Student: The site on this bacterial ferredoxin family protein features a lone helical phenylalanine, with acidic residues nearby. The binder is a nanobody, and both chains are numbered sequentially.

Target: MSGGYYMGIPRERIPWAPTVRQEVCSGCQSCVETCPNDVLAFDEQKSHAIVVKPLVCVVLCDKCAQFCPEDAIIFPDRIEFRKQLLQLARDSRQTPSPA

Starting binder: QVQLVESGGGLVQAGGSLRLSCAASESIDNYSFIGWFRQAPGPEREFVATINIIYGKPYYRNSVKGRFTISRDNAKNTVYLQMNNMKPEDTAVYYCAAPSKDGYMPRRKYNYWGQGTQVTVSS

Folding the sequences together gives this model.
Amino acid sequence: MSGGYYMGIPRERIPWAPTVRQEVCSGCQSCVETCPNDVLAFDEQKSHAIVVKPLVCVVLCDKCAQFCPEDAIIFPDRIEFRKQLLQLARDSRQTPSPA
Amino acid sequence: QVQLVESGGGLVQAGGSLRLSCAASESIDNYSFIGWFRQAPGPEREFVATINIIYGKPYYRNSVKGRFTISRDNAKNTVYLQMNNMKPEDTAVYYCAAPSKDGYMPRRKYNYWGQGTQVTVSS
């Protein structure tokens, strides 16, 4: 998903991005390698993954978590997130967009 | 339902090498990954290495990278873990595991586990 807007909502208002539980990260770097948008990077000094570009994470994508052998990558609950997304979309329709 | 049988464990001196084998009861081509986890005294198994069976791409826990090599022999339905330059902290029971058919790498998706093989590294 390109930046800017998603369902009429500015991307920066959408809380979809991974969180890394650094204490359990094995350092295998599979998550960094699999993301085509470079959302994650590897911290060489601390030997774990970090999130560096959360706003380019594709909304509702969780592919990086599917490649994490320690379950160290957490995303928002999909059901609750979809409810939040619909509410954000309704609010954006009622607020005039900038020209 | 696959059965996984580990072998090759034992006692080794620090700096030594061991090779673990995981023999599967059916074609390993049926699985996306087959990997190794280990459990030292303590509550949880930790990831060691896994390999994508189709493409042969390995993934390693950072602390074993450069010392351990995972490989597969699809014709023999076997996955291997070559462990070199072993350290006392590598002492653990090593388990071979495979995910369900829909699973990828997450530990919670590994539904098939072997019985484990003890690896002990003495100083």

Tutor: Its CDR3 lies along target Gln66 to Asp71, while CDR2 faces Ser30 and Glu33. Every structure and binding verdict here comes from computation, not measurement.

Student: How does P106H look for binding?

Tutor: Promising: predicted binding improves, making this the current lead. Binder Pro106 only rests against target Gln66. Histidine adds a backbone hydrogen bond there, plausibly through the amide hydrogen proline lacks, and also bonds to Asp71.

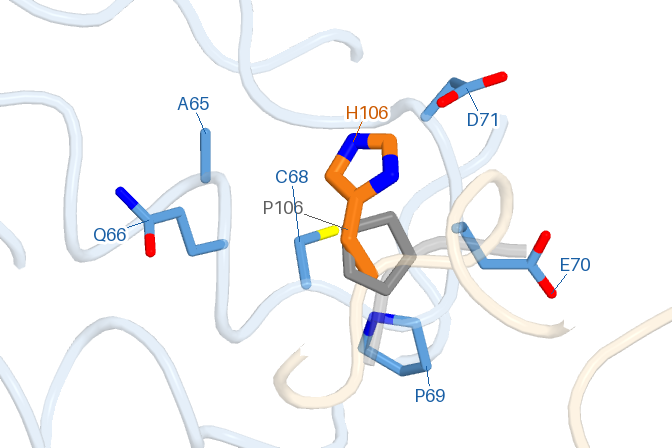
P106H near target Gln66 and Asp71, with the old side chain gray, the new orange and the target blue. Dashes in these pictures mark polar contacts in a single prediction; only those that persist from model to model count as bonds in the text.

Student: How does Y59K+R107Y affect recognition?

Tutor: Predicted recognition suffers badly, with no reliable pose. In the lead, binder Tyr59 touches target Ser30 and Arg107 forms a salt bridge with target Glu70, which tyrosine cannot make.

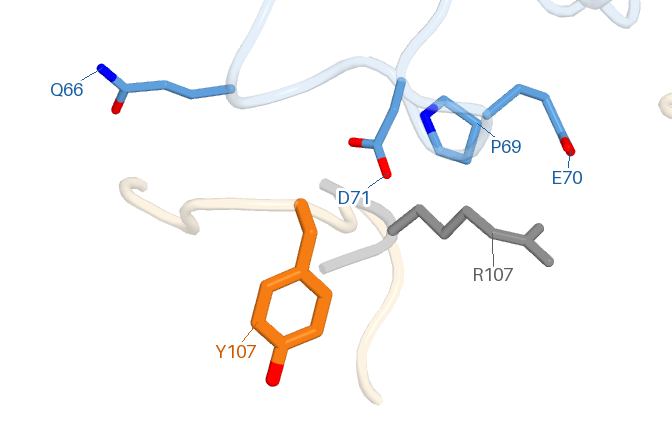
R107Y near target Pro69 and Glu70.

Student: Would M105H+R107W bind less well than the current lead?

Tutor: Yes, less well in the model. Binder Met105 nestles against target Ser30, Phe67 and Pro69, whereas histidine finds no lasting contact. Tryptophan trades the Glu70 salt bridge for contact with Phe67.

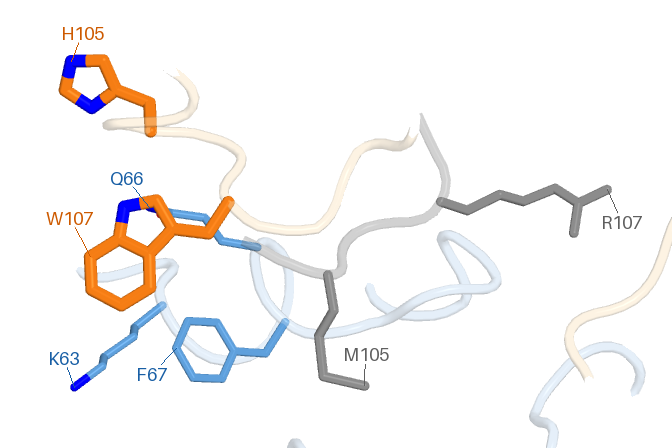
M105H+R107W near target Gln66 and Phe67, with the old binder overlaid on the new pose.

Student: Imagine Y59D+Y104I+H106F+R108T. How would affinity compare?

Tutor: Predicted affinity is far lower, and the pose uncertain. This removes the binder's Tyr104 ring from target Gln66 and Phe67, along with both side chains bonding to Asp71.

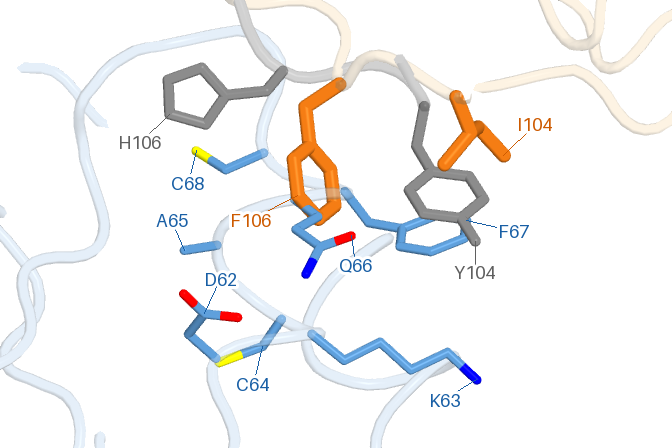
Y104I and H106F on the earlier pose, near target Gln66 and Phe67.

Student: Is complex formation favoured by F33W+K57I?

Tutor: It is predicted to be disfavoured. Binder Phe33 sits against target Phe67, which tryptophan merely grazes. Isoleucine loses Lys57's salt bridge to target Glu33, though binder Tyr59 gains a hydrogen bond there.

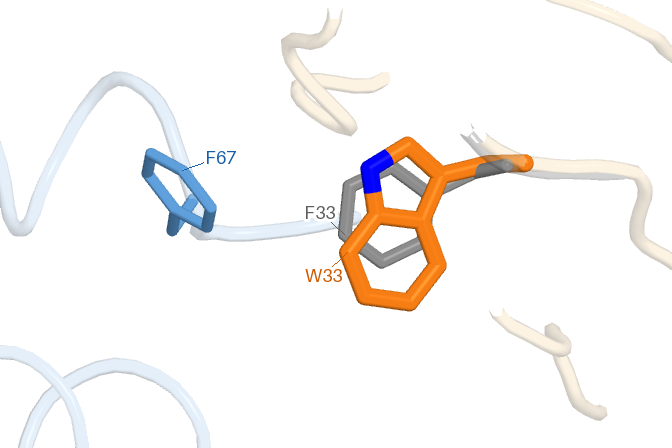
F33W beside target Phe67.

Student: How does F33Y look?

Tutor: Unremarkable, with predicted binding about unchanged, so the lead stays. Tyrosine also only brushes target Phe67, suggesting that this contact can loosen at little cost.

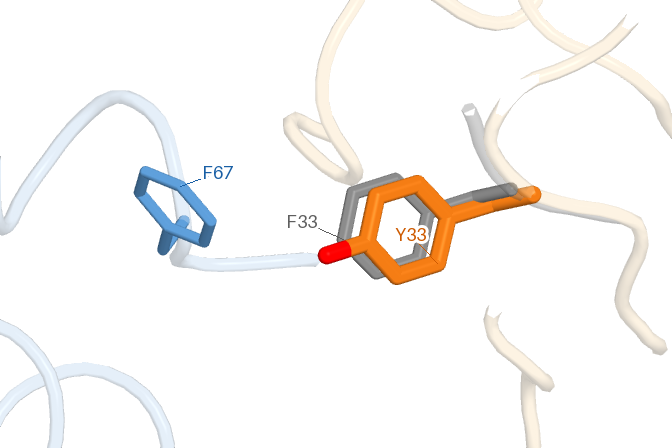
F33Y beside target Phe67.

Student: What does F33I+K57S+Y104L+R108N do to recognition?

Tutor: Modelled recognition suffers greatly. Both binder rings leave target Phe67, the Glu33 salt bridge disappears, and asparagine scarcely reaches Asp71. New contacts from binder Phe47 and Tyr59 evidently cannot compensate.

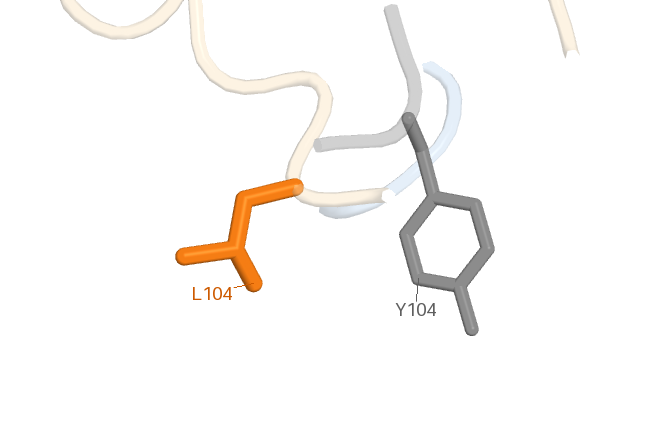
Y104L, with the old binder overlaid on the new pose and no target residue close enough to draw.

Student: Would M105G+R107Y bind less well?

Tutor: Yes, far less well by prediction, with no trustworthy pose. Glycine offers no side chain to target Phe67 and Pro69, and tyrosine no charge to Glu70.

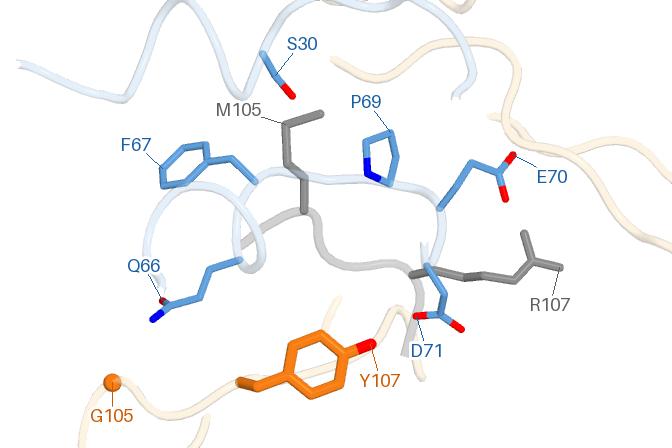
M105G+R107Y on the earlier pose, near target Phe67, Pro69 and Glu70.

Student: Suppose we take F33E+K57G+H106T+R107N. What of affinity?

Tutor: Expected affinity is much lower, and the placement unresolved. The partners of target Glu33 and Glu70 lose their charges, while an acid replaces the ring facing Phe67.

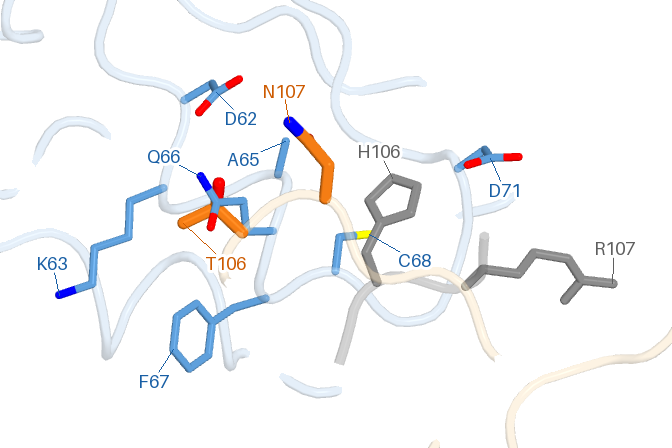
H106T and R107N on the earlier pose, near target Gln66 and Asp71.

Student: Does Y59D+R107K favour the complex?

Tutor: It is strongly disfavoured in the prediction, without a dependable pose. Lysine keeps its positive charge, but aspartate replaces the ring on target Ser30 and may repel nearby Glu33.

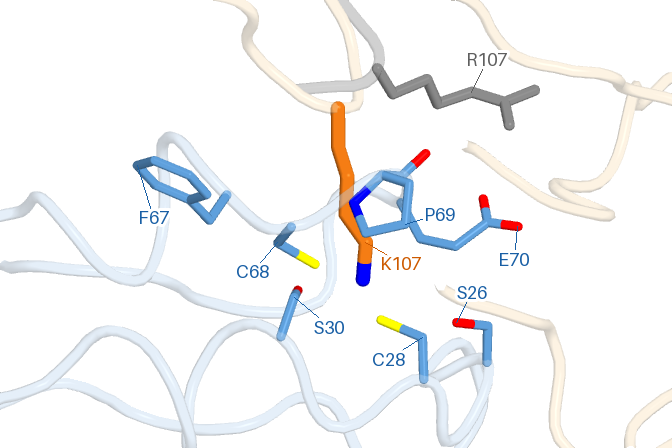
R107K on the earlier pose, near target Cys68, Pro69 and Glu70.

Student: How does K57R+H106M look?

Tutor: Promising: computed binding improves, and this becomes the current lead. Arginine keeps the salt bridge to target Glu33. Methionine retains the Gln66 contacts but drops histidine's bond to Asp71, which instead gains backbone hydrogen bonds involving binder Arg107 and Arg108. Neither mutation can be credited separately.

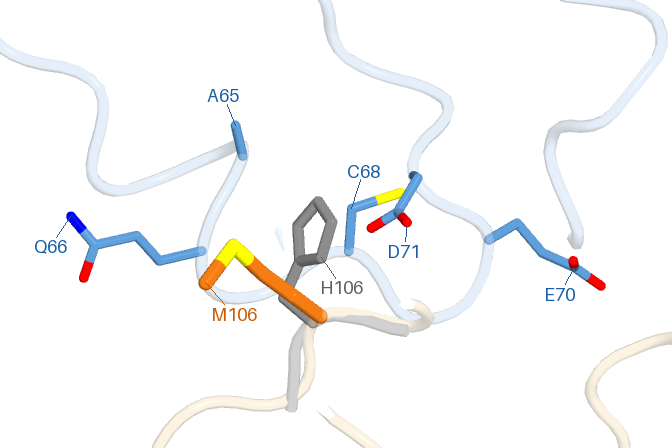
H106M near target Gln66 and Asp71.

Student: Help me understand how I54R+Y104F+M106A+R107K affects recognition.

Tutor: Predicted recognition improves, so all four are carried forward. Binder Phe104 touches target Phe67 as well as Gln66, and little Ala106 preserves the Gln66 contacts. Lys107 keeps the Glu70 salt bridge, adding contact with Pro69 and a backbone bond to Cys68. Position 54 has no stable contact before or after. Since lysine fits here, Y59D looks the likelier problem in their earlier pairing.

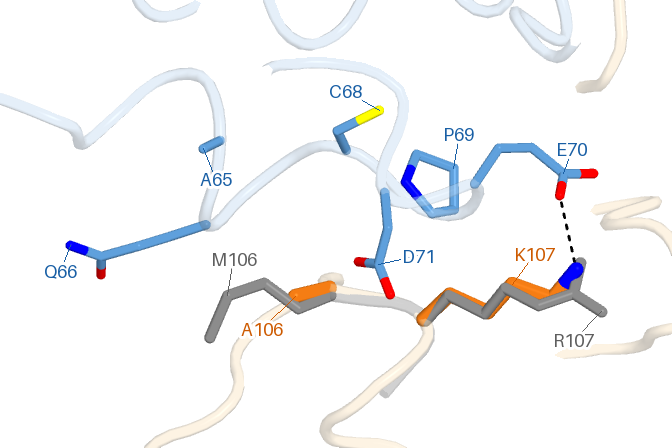
M106A and R107K near target Gln66, Cys68 and Glu70.

Student: Would Y59F+A106V bind less well than this lead?

Tutor: Yes, much less well in the model, which cannot settle on a pose. Phenylalanine lacks the hydroxyl that binder Tyr59 now offers target Glu33, and valine adds a branch next to the backbone bonding with Gln66. Either could matter.

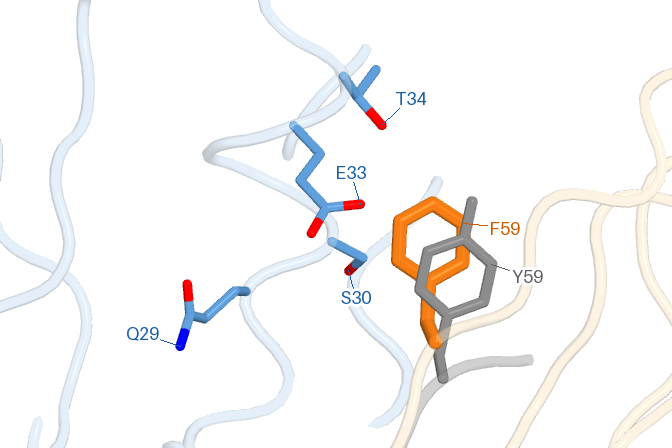
Y59F near target Ser30 and Glu33.

Student: Picture Y59K+F104Y+K107H+R108K. How does affinity compare?

Tutor: Computed affinity is far lower, with no convincing pose. The hydroxyl bond to target Glu33 goes again, and histidine, mostly neutral, is probably a weak partner for Glu70.

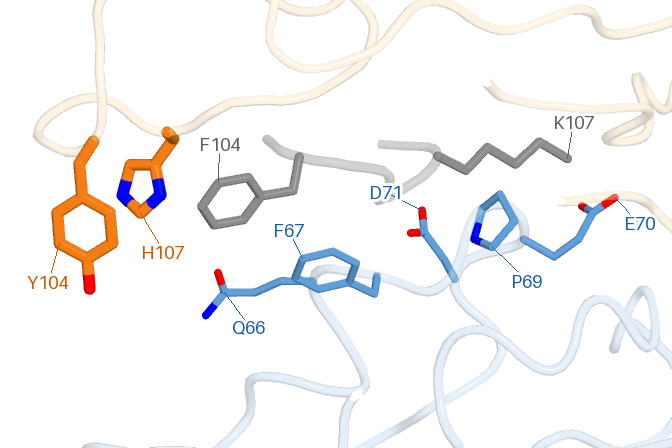
F104Y and K107H on the earlier pose, near target Phe67 and Glu70.

Student: Is the complex favoured by Y59L+G103N+F104Y+R108E?

Tutor: It is heavily disfavoured by prediction, leaving the pose in doubt. Leucine cannot hydrogen bond to target Glu33, and glutamate puts like charge opposite Asp71. Binder Gly103 has no regular contact to lose.

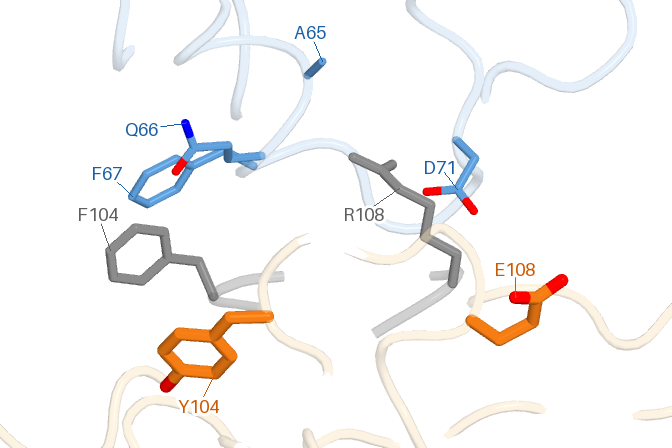
F104Y and R108E on the earlier pose, near target Phe67 and Asp71.

Student: How does F33Y+R57N+G103A+F104M look?

Tutor: Very poor: predicted binding deteriorates sharply, and no clear pose emerges. F33Y alone is tolerated in an earlier lead, so suspicion falls on losing the charge facing target Glu33, the ring on Gln66 and Phe67, or glycine's flexibility.

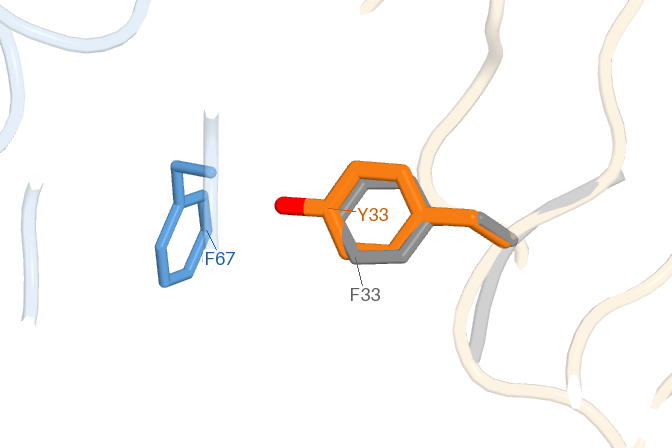
F33Y on the earlier pose, beside target Phe67.

Student: What happens to recognition with F33L+Y59F+M105L+R108Y?

Tutor: It suffers severely in the model, with no firm placement. Two binder side chains on target Phe67 change shape, while the hydrogen bond to Glu33 and the salt bridge to Asp71 lose their partners.

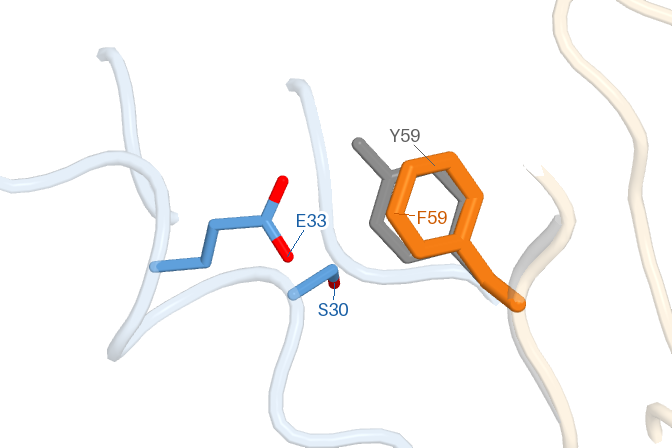
Y59F on the earlier pose, near target Ser30 and Glu33.

Student: Would A106T bind less well?

Tutor: Yes, less well, the prediction says. Threonine keeps the contacts with target Gln66, but neighbouring binder Lys107 loses its backbone bond to Cys68 and its fit against Pro69 and Asp71. Since the longer methionine is tolerated, I infer that branching near the backbone matters more than size.

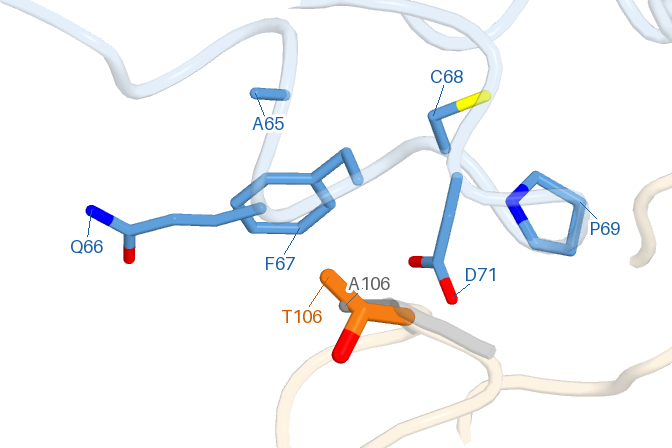
A106T near target Gln66, Cys68 and Pro69.

Student: Imagine A106I+R108K. Where would affinity stand?

Tutor: Far below the lead's, as modelled. Isoleucine, also branched, holds target Gln66 while binder Lys107 again loses Cys68. Lys108 hardly reaches Asp71, where arginine forms a salt bridge, so charge alone seems insufficient.

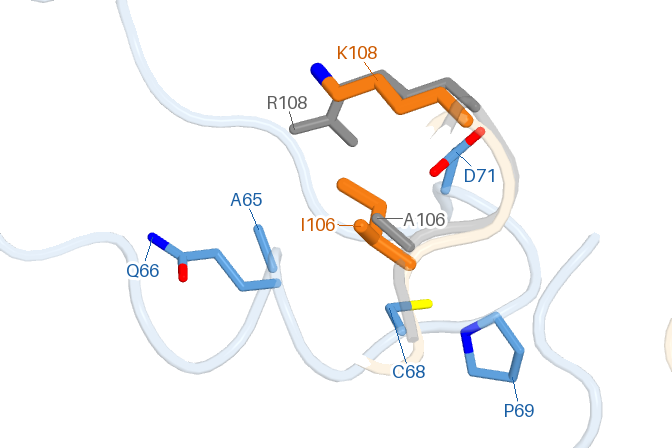
A106I+R108K near target Gln66, Cys68 and Asp71.

Student: Which design is best overall?

Tutor: The one carrying I54R+K57R+Y104F+P106A+R107K relative to the start. It is predicted to bind far better, with a confidently modelled interface.

Final binder: QVQLVESGGGLVQAGGSLRLSCAASESIDNYSFIGWFRQAPGPEREFVATINIRYGRPYYRNSVKGRFTISRDNAKNTVYLQMNNMKPEDTAVYYCAAPSKDGFMAKRKYNYWGQGTQVTVSS

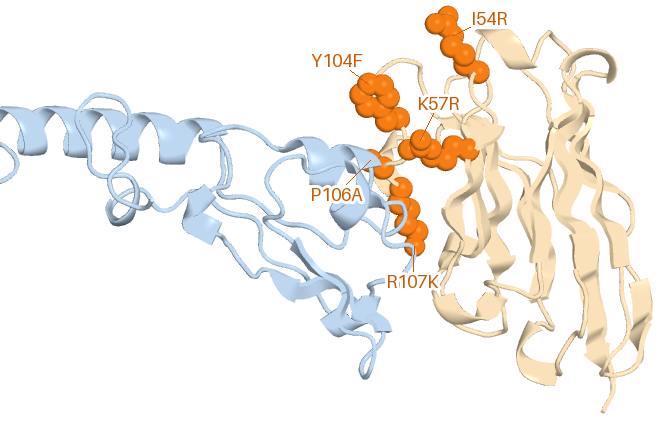
The final complex, with the target pale blue, the binder pale orange and side chains that differ from the start as orange spheres.

Student: So what does this target want?

Tutor: The predictions favour positive partners for its acids: arginine or lysine at binder 57 for target Glu33 and at 107 for Glu70, and arginine at 108 for Asp71. Around target Phe67, they favour aromatic rings at binder 33 and 104, plus Met105. Binder 106 seems to need a backbone free to bond with target Gln66, as alanine, methionine and histidine allow.

They also favour keeping binder Tyr59 against target Ser30 and Glu33, although it is never mutated alone. The framework's Phe47, Arg61 and Asn62 contact target Pro69, Glu70 and Ser26 but go untested. The changes to avoid, by these predictions, are threonine, valine or isoleucine at 106, acids facing the target's acids, and stripping away the binder's salt bridges.